User: The target is the FKBP-type domain of the yeast peptidyl-prolyl isomerase FPR2: GDKVKVHYTGSLLESGTVFDSSYSRGSPIAFELGVGRVIKGWDQGVAGMCVGEKRKLQIPSSLAYGERGVPGVIPPSADLVFDVELVDVK

The starting nanobody, numbered sequentially, is: EVQLVESGGGVVQPGGSLRLSCAASGFTIRDSFMYWYRQAAGIERELIAAITTFGRIYYVDSVKGRFTISRDNSENTMYLQMNSLRAEDTGLYYCARLEHLLFVDPFSEDNYSWGQGTLVTVSS

Backbone model:
């Protein structure tokens, strides 16, 4: 239920291709943790982090975008890697 | 307030060209995933082109080589240059914005910001 701010870089596991990064935008994303606002792999993987902590999340497609993927960005059934940093907790 | 306003639609003969614009306000287009969709009568909206935050560009096969997506970050505007237009390209063209990919369902219309659309008619 905590509201968190997280910096991240997301890449495809198989190719290593980066598809998104909050660092390139210069601001972390903010969301409510643990309530299903974000993909399941994030709700699970960010839980319990301390402010300032960095974590590498390897997320199977079943906890991300599944067989559908995201057109132009995430292939079907893609496993993902996220390098995350918890910036703030409210 | 996030707003997307499409313009540049019109009536054109087959083989002709149009340039669509998507003026954005309330966010920076460089920092978002930006999309062009189109909707022909009686058909669901279909993705036709995308440009990512890293500048990577995607086209569906039916428009590849004929359409060019671009953005002008200083004007906060995305464009779609449409060449060699065909009757099958007729439809309502929408620009769309997805802030980031982390939403549970990135295909849900509730996760996108949409413009009102601009009509393109390719008449024989």
């Amino acid at each position: 239920g905590d509201k968190v701010k997280v910096h991240y870089t997301g890449s495809l596991l198989e190719s290593g291709t980066v598809f998104d990064s909050s660092y390139s935008r210069g601001s972390p994303i903010a969301f409510e943790l643990g309530v299903g606002r974000v993909i399941k792999g994030w709700d699970q993987g960010v839980a319990g982090m301390c402010v300032g902590e960095k974590r590498k999340l390897q997320i199977p497609s079943s906890l991300a975008y599944g067989e559908r993927g995201v057109p132009g960005v995430i292939p079907p059934s893609a496993d993902l890697v996220f390098d995350v940093e918890l910036v703030d907790v409210k | 307030e996030v707003q997307l306003v499409e313009s540049g639609g019109g009536v054109v003969q087959p083989g002709g060209s149009l340039r669509l614009s998507c003026a954005a306000s309330g966010f920076t287009i460089r920092d978002s995933f930006m999309y062009w969709y189109r909707q022909a009568a009686g058909i669901e909206r279909e993705l036709i082109a995308a440009i990512t935050t890293f500048g990577r560009i995607y086209y569906v096969d039916s428009v590849k080589g004929r359409f060019t997506i671009s953005r002008d970050n200083s004007e906060n505007t995305m464009y779609l240059q449409m060449n060699s237009l065909r009757a099958e390209d007729t439809g309502l063209y929408y620009c769309a914005r997805l802030e980031h990919l982390l939403f549970v369902d990135p295909f849900s219309e509730d996760n996108y910001s949409w413009g009102q659309g601009t009509l393109v008619t390719v008449s024989s």

Reply: Every structure, gain, loss and neutral result here is a computational estimate, not a measurement.

User: Binder F33 touches target D20 and V73, while binder L101 meets target F19, Y65, V73 and I74. Should I expect F33Y+L101I to leave binding intact, or change it?

Reply: Expect it roughly intact. Y33 adds a hydrogen bond to target D20, but I101 loses target V73 and binder L102 loses target V38, so the effects may cancel. The start remains the working design, which only an improvement replaces.

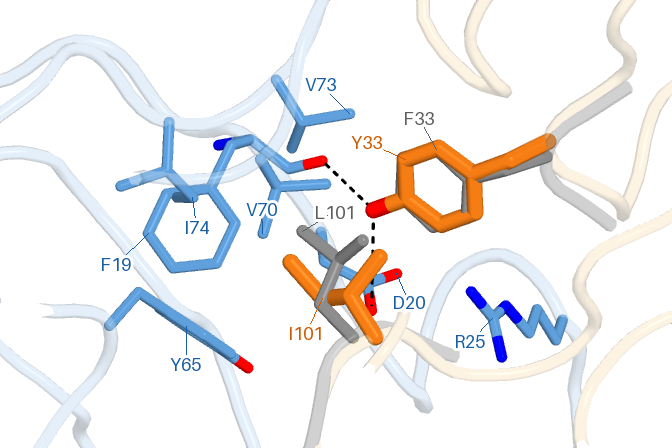
F33Y+L101I, with old side chains gray, new ones orange, and target residues including F19, D20 and V73 blue. In every panel, a dashed line is a polar contact in that particular model; the discussion ignores those that don't recur across predictions.

User: Binder Y35, T52 and R56 only graze target V70, V73 and T17/V18, respectively. Tell me whether Y35D+T52S+R56Y gains or loses affinity.

Reply: It loses predicted affinity. No reliable bound arrangement emerges, and those faint original contacts do not explain the decline.

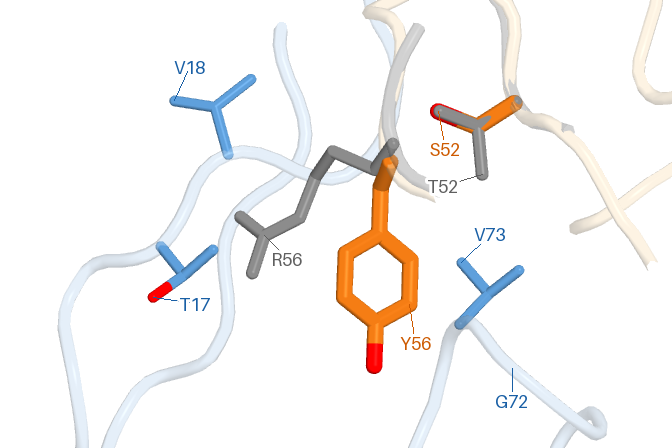
T52S+R56Y overlaid on the earlier pose, near target T17, V18 and V73.

User: Returning to binder F33, against target D20 and V73, and the peripheral T52 and R56: would F33K+T52M+R56H give me a better binder?

Reply: No, a worse one is predicted, with uncertain placement. Lysine might pair with target D20, but perhaps cannot replace the ring's packing; the other substitutions could also contribute.

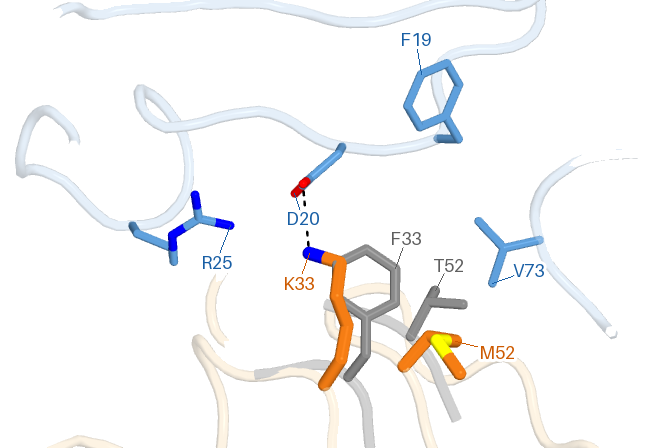
F33K+T52M near target F19, D20 and V73.

User: In CDR3, E99 brushes target R25, V104 touches target G36, R37 and V38, and F107 lies along target R68 through P71. Is binding preserved, improved or reduced following E99S+V104P+F107T?

Reply: Improved, by prediction, and this becomes the working design. P104 keeps target R37 and V38 and gains a backbone hydrogen bond to target R68; binder L101 gains one to target D20. S99 and T107 make only glancing contact, and binder L102 and F103 shed some packing. Proline may stiffen the loop favorably, though its contribution is not isolated.

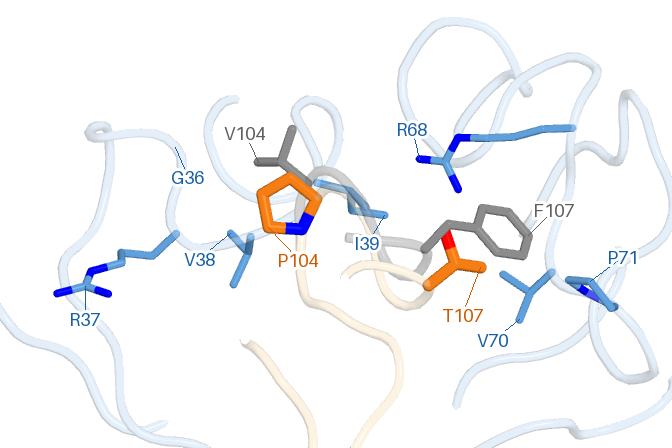
V104P+F107T near target R37, V38, R68 and P71.

User: Binder L101 touches target F19 and V73, L102 sits among target Y8, I29, W42 and F82, and D105 forms a salt bridge with target R68. Should I expect L101H+L102V+D105W to boost binding?

Reply: No, expect a decline. The complex is unresolved, but shortening one leucine, making the other polar and removing a charge pair could each cost binding.

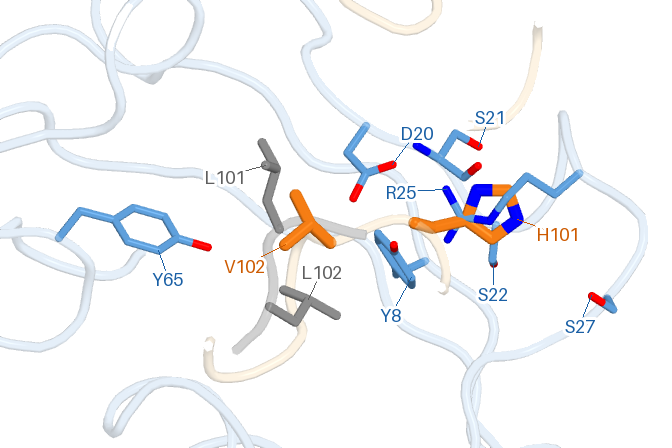
L101H+L102V overlaid on the earlier pose, near target Y8, D20 and Y65.

User: Binder S99 skims target R25, and P106 rests on target Y65 and V70. Statement: S99R+P106V would impair recognition. True?

Reply: Not true; predicted recognition stays about steady, so the working design stands. R99 finds no lasting partner, V106 keeps only target V70, and binder Y35 gains a hydrogen bond to target P71's backbone. Both substituted positions seem tolerant.

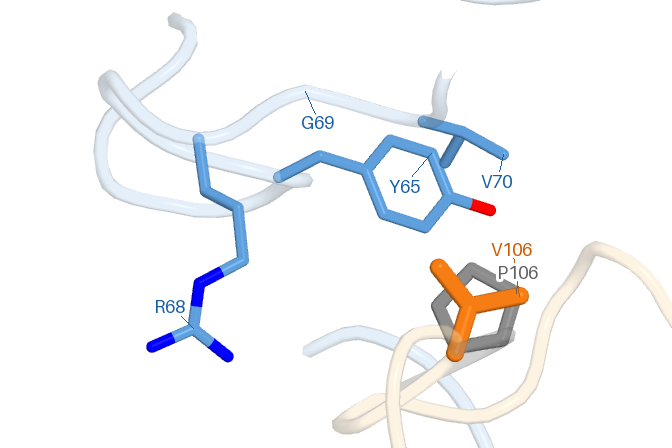
P106V near target Y65 and V70.

User: Binder D31 touches target R25, L102 occupies the aromatic pocket, and P104 meets target R37, V38 and R68. Should D31T+L102W+P104A leave binding intact, or change it?

Reply: The prediction is a change for the worse, without dependable contacts. Tryptophan may overfill the pocket, and alanine may loosen the loop.

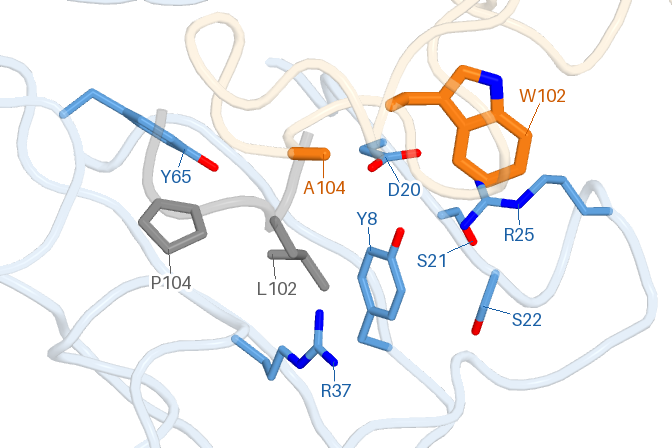
L102W+P104A overlaid on the earlier pose, near target Y8, R37 and Y65.

User: Binder D31 meets target R25, L101 covers target F19 and V73, and F103 now grazes target R37, I39 and Y65. Does D31Q+L101E+F103Y gain or lose affinity?

Reply: It loses a great deal of predicted affinity. No convincing complex forms, but glutamate seems ill suited to a nonpolar patch beside the target's acidic D20.

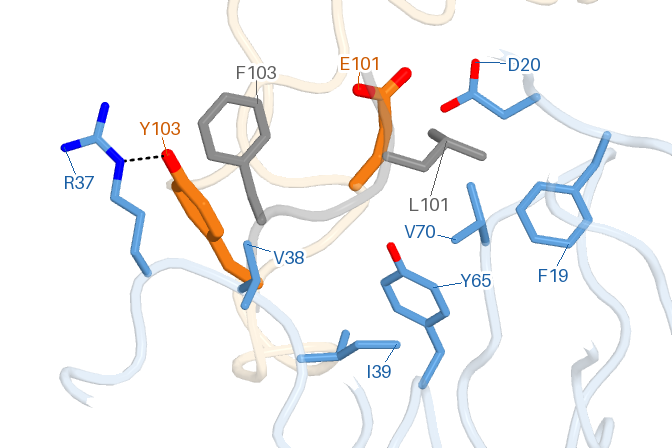
L101E+F103Y near target F19, D20, R37 and Y65.

User: D31 in CDR1 leans on target R25, and T53 in CDR2 just reaches target F19. Would ordering D31N+T53I give me a better binder?

Reply: Yes, a better one is predicted, and both substitutions carry forward. N31 keeps target R25, while I53 settles against target D20. Added packing, or less negative charge near that aspartate, may explain the gain.

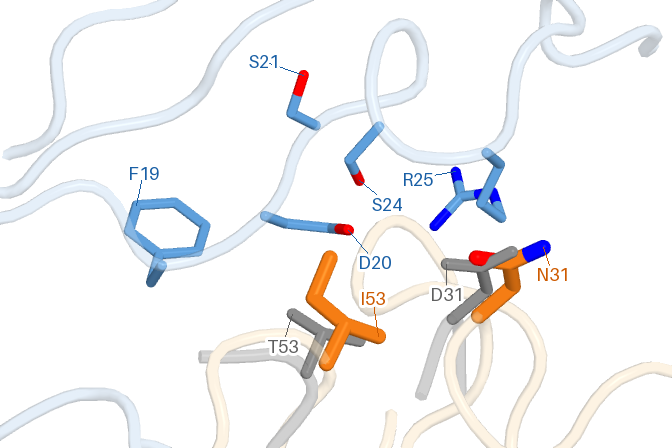
D31N+T53I near target F19, D20 and R25.

User: Binder F33 touches target D20, Y58 touches target P71 and G72, and P106 touches target Y65 and V70. Is binding preserved, improved or reduced following F33Y+Y58K+P106S?

Reply: Improved in the model, making this the working design. Y33 hydrogen-bonds to target D20 and the backbone of target F19. K58 keeps target G72, while S106 disengages. Binder N31 and Y35 gain hydrogen bonds to target R25 and P71, respectively, though binder L101 loses its bond to target D20. The new polar network plausibly helps, but F33Y also appears in a neutral design, so it cannot take sole credit.

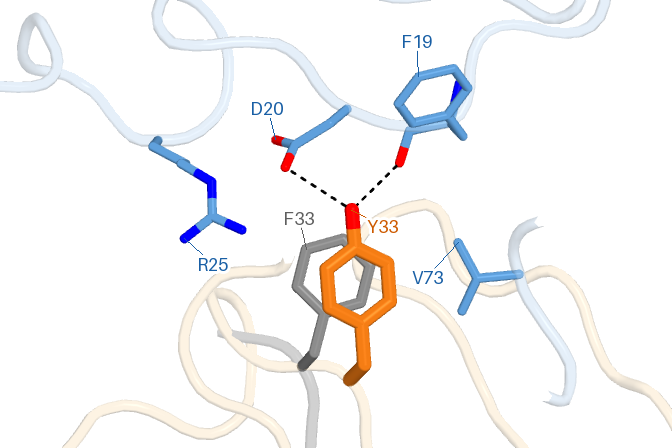
F33Y near target F19, D20 and V73.

User: Binder L102 fills its pocket and bonds backbone to backbone with target I39, while T107 now touches target V70. Should I expect L102F+T107V to boost binding?

Reply: No, expect a steep decline. V107 keeps target V70, and F102 stays in the pocket but loses the backbone bond. Binder H100 also loses a hydrogen bond to target Y8. The bulkier ring may push the loop out of register.

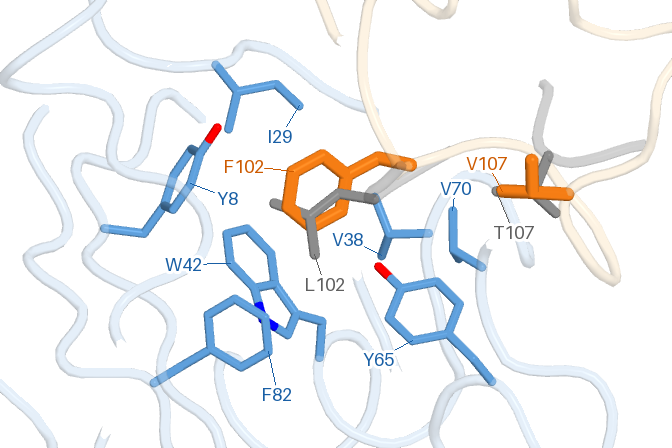
L102F+T107V near target Y8, W42, V70 and F82.

User: Binder F103 now lies against target I29, R37 and V38, while S108 has no regular partner. Statement: F103Y+S108N would impair recognition. True?

Reply: True, predicted recognition is impaired. Y103 only brushes target I29 and R37, and N108 scarcely reaches target R68. The added hydroxyl may keep the ring from seating closely.

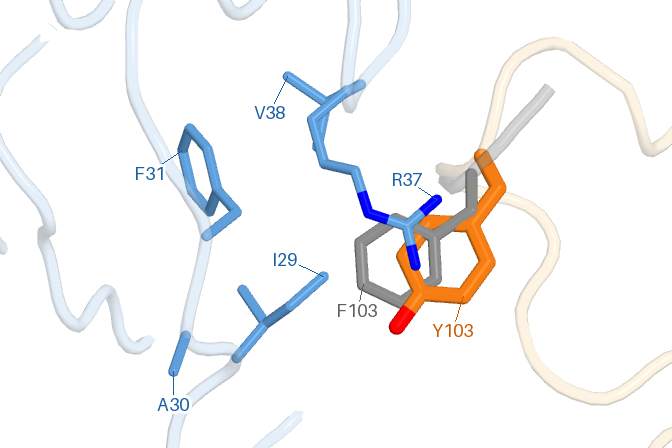
F103Y near target I29, R37 and V38.

User: Binder F103 has those same contacts, and target V70 meets binder T107 and, faintly, L98. Should L98V+F103Y+T107V leave binding intact, or change it?

Reply: Expect a large change for the worse. V98 loses touch, Y103 again sits loosely, and V107 shifts to target P71. Binder N31, I53 and F54 also lose contacts, suggesting that the disturbance spreads beyond CDR3.

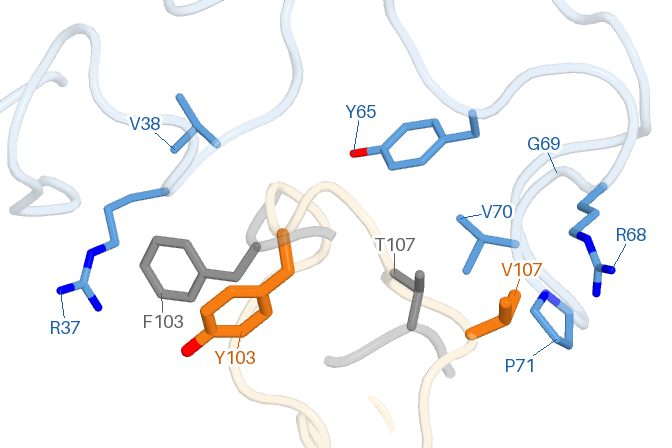
F103Y+T107V near target R37, Y65, V70 and P71.

User: Binder K58 touches target G72, H100 hydrogen-bonds to target Y8, and L101's backbone bonds to target Y65. Tell me whether K58Y+H100V+L101P gains or loses affinity.

Reply: Computed affinity falls sharply, leaving no trustworthy geometry. Valine cannot make histidine's side-chain hydrogen bond, and proline may distort the backbone beside the pocket.

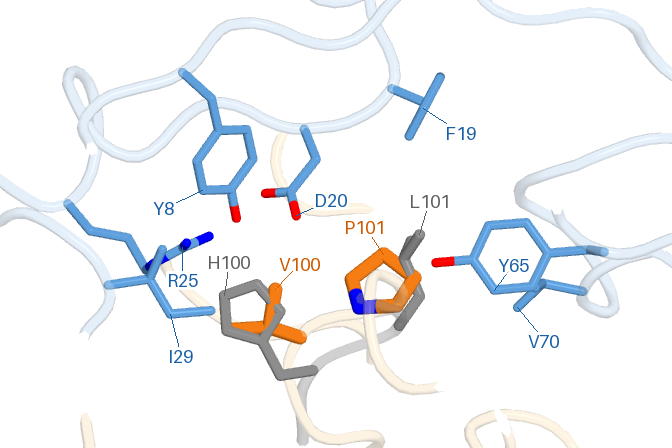
H100V+L101P near target Y8, F19 and Y65.

User: Binder F54 covers target V18, F19, D20 and S24, L98 skims target V70, and P104 touches target V38 and I39. Would F54R+L98R+P104R give me a better binder?

Reply: No, a much worse one is predicted. Its placement is unclear, but long, charged arginines probably substitute poorly for nonpolar packing.

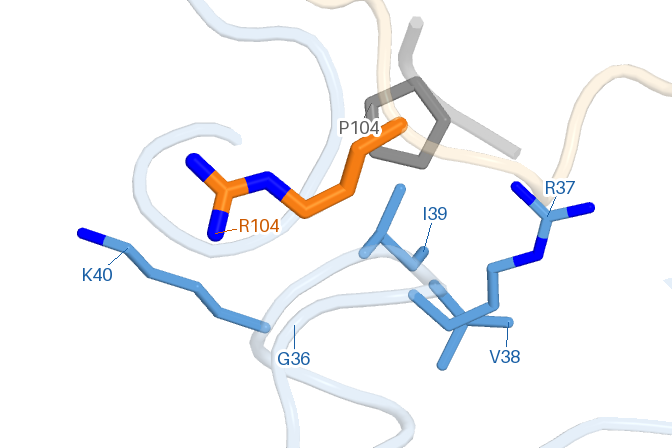
P104R near target R37, V38 and I39.

User: Binder Y33 bonds to target F19 and D20, H100 meets target Y8, R25 and I29, and F103 touches target I29, R37 and V38. Is binding preserved, improved or reduced following Y33K+H100F+F103M?

Reply: Greatly reduced, by prediction, with no settled binding mode. Losing the tyrosine and histidine hydrogen bonds along with F103's ring is a plausible cause.

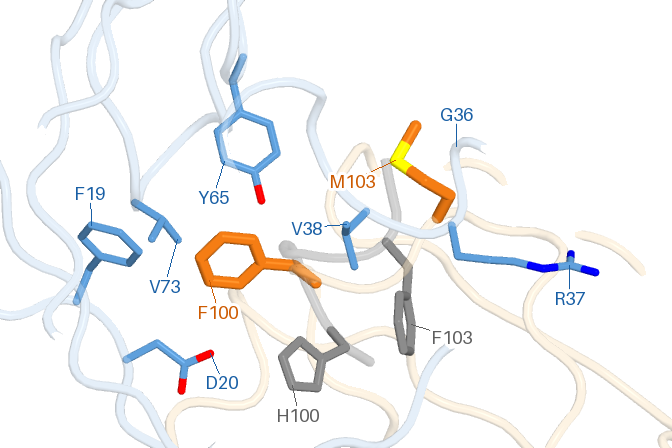
H100F+F103M near target F19, D20, R37 and V38.

User: Which design is best overall?

Reply: The one carrying D31N+F33Y+T53I+Y58K+E99S+V104P+P106S+F107T. It is predicted to bind far better than the start, with moderate confidence in its interface: EVQLVESGGGVVQPGGSLRLSCAASGFTIRNSYMYWYRQAAGIERELIAAITIFGRIKYVDSVKGRFTISRDNSENTMYLQMNSLRAEDTGLYYCARLSHLLFPDSTSEDNYSWGQGTLVTVSS

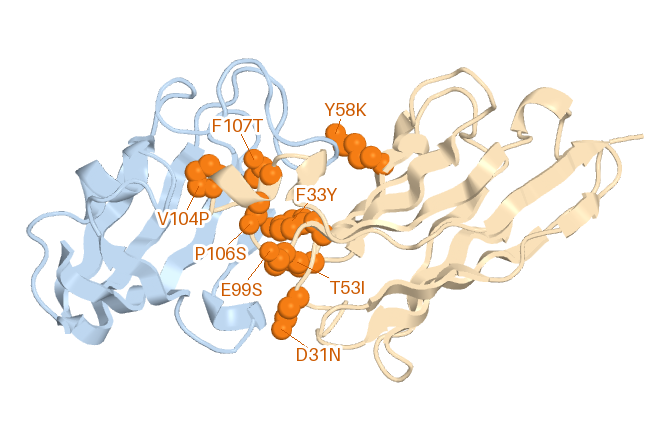
The final complex, with target pale blue, binder pale orange and substituted side chains as orange spheres.

User: What does this target want from a binder?

Reply: The predictions favor a closely fitted CDR3 core. Binder L102 fills the pocket of target Y8, I29, W42 and F82 while bonding to target I39's backbone. Around it, they favor a hydrogen-bonding H100, leucine or isoleucine at 101, phenylalanine at 103 and proline at 104. A second patch sets binder Y33's hydroxyl and the nonpolar I53 and F54 against the target's F19 and D20 region, with binder N31 on target R25. Binder positions 99 and 106 look more forgiving.

Because the substitutions come in groups, individual preferences remain inferences. Still, the predictions disfavor resizing L102, polar residues or proline at 101, tyrosine at 103, nonpolar replacements for H100, and positive charges at 33, 54 or 104.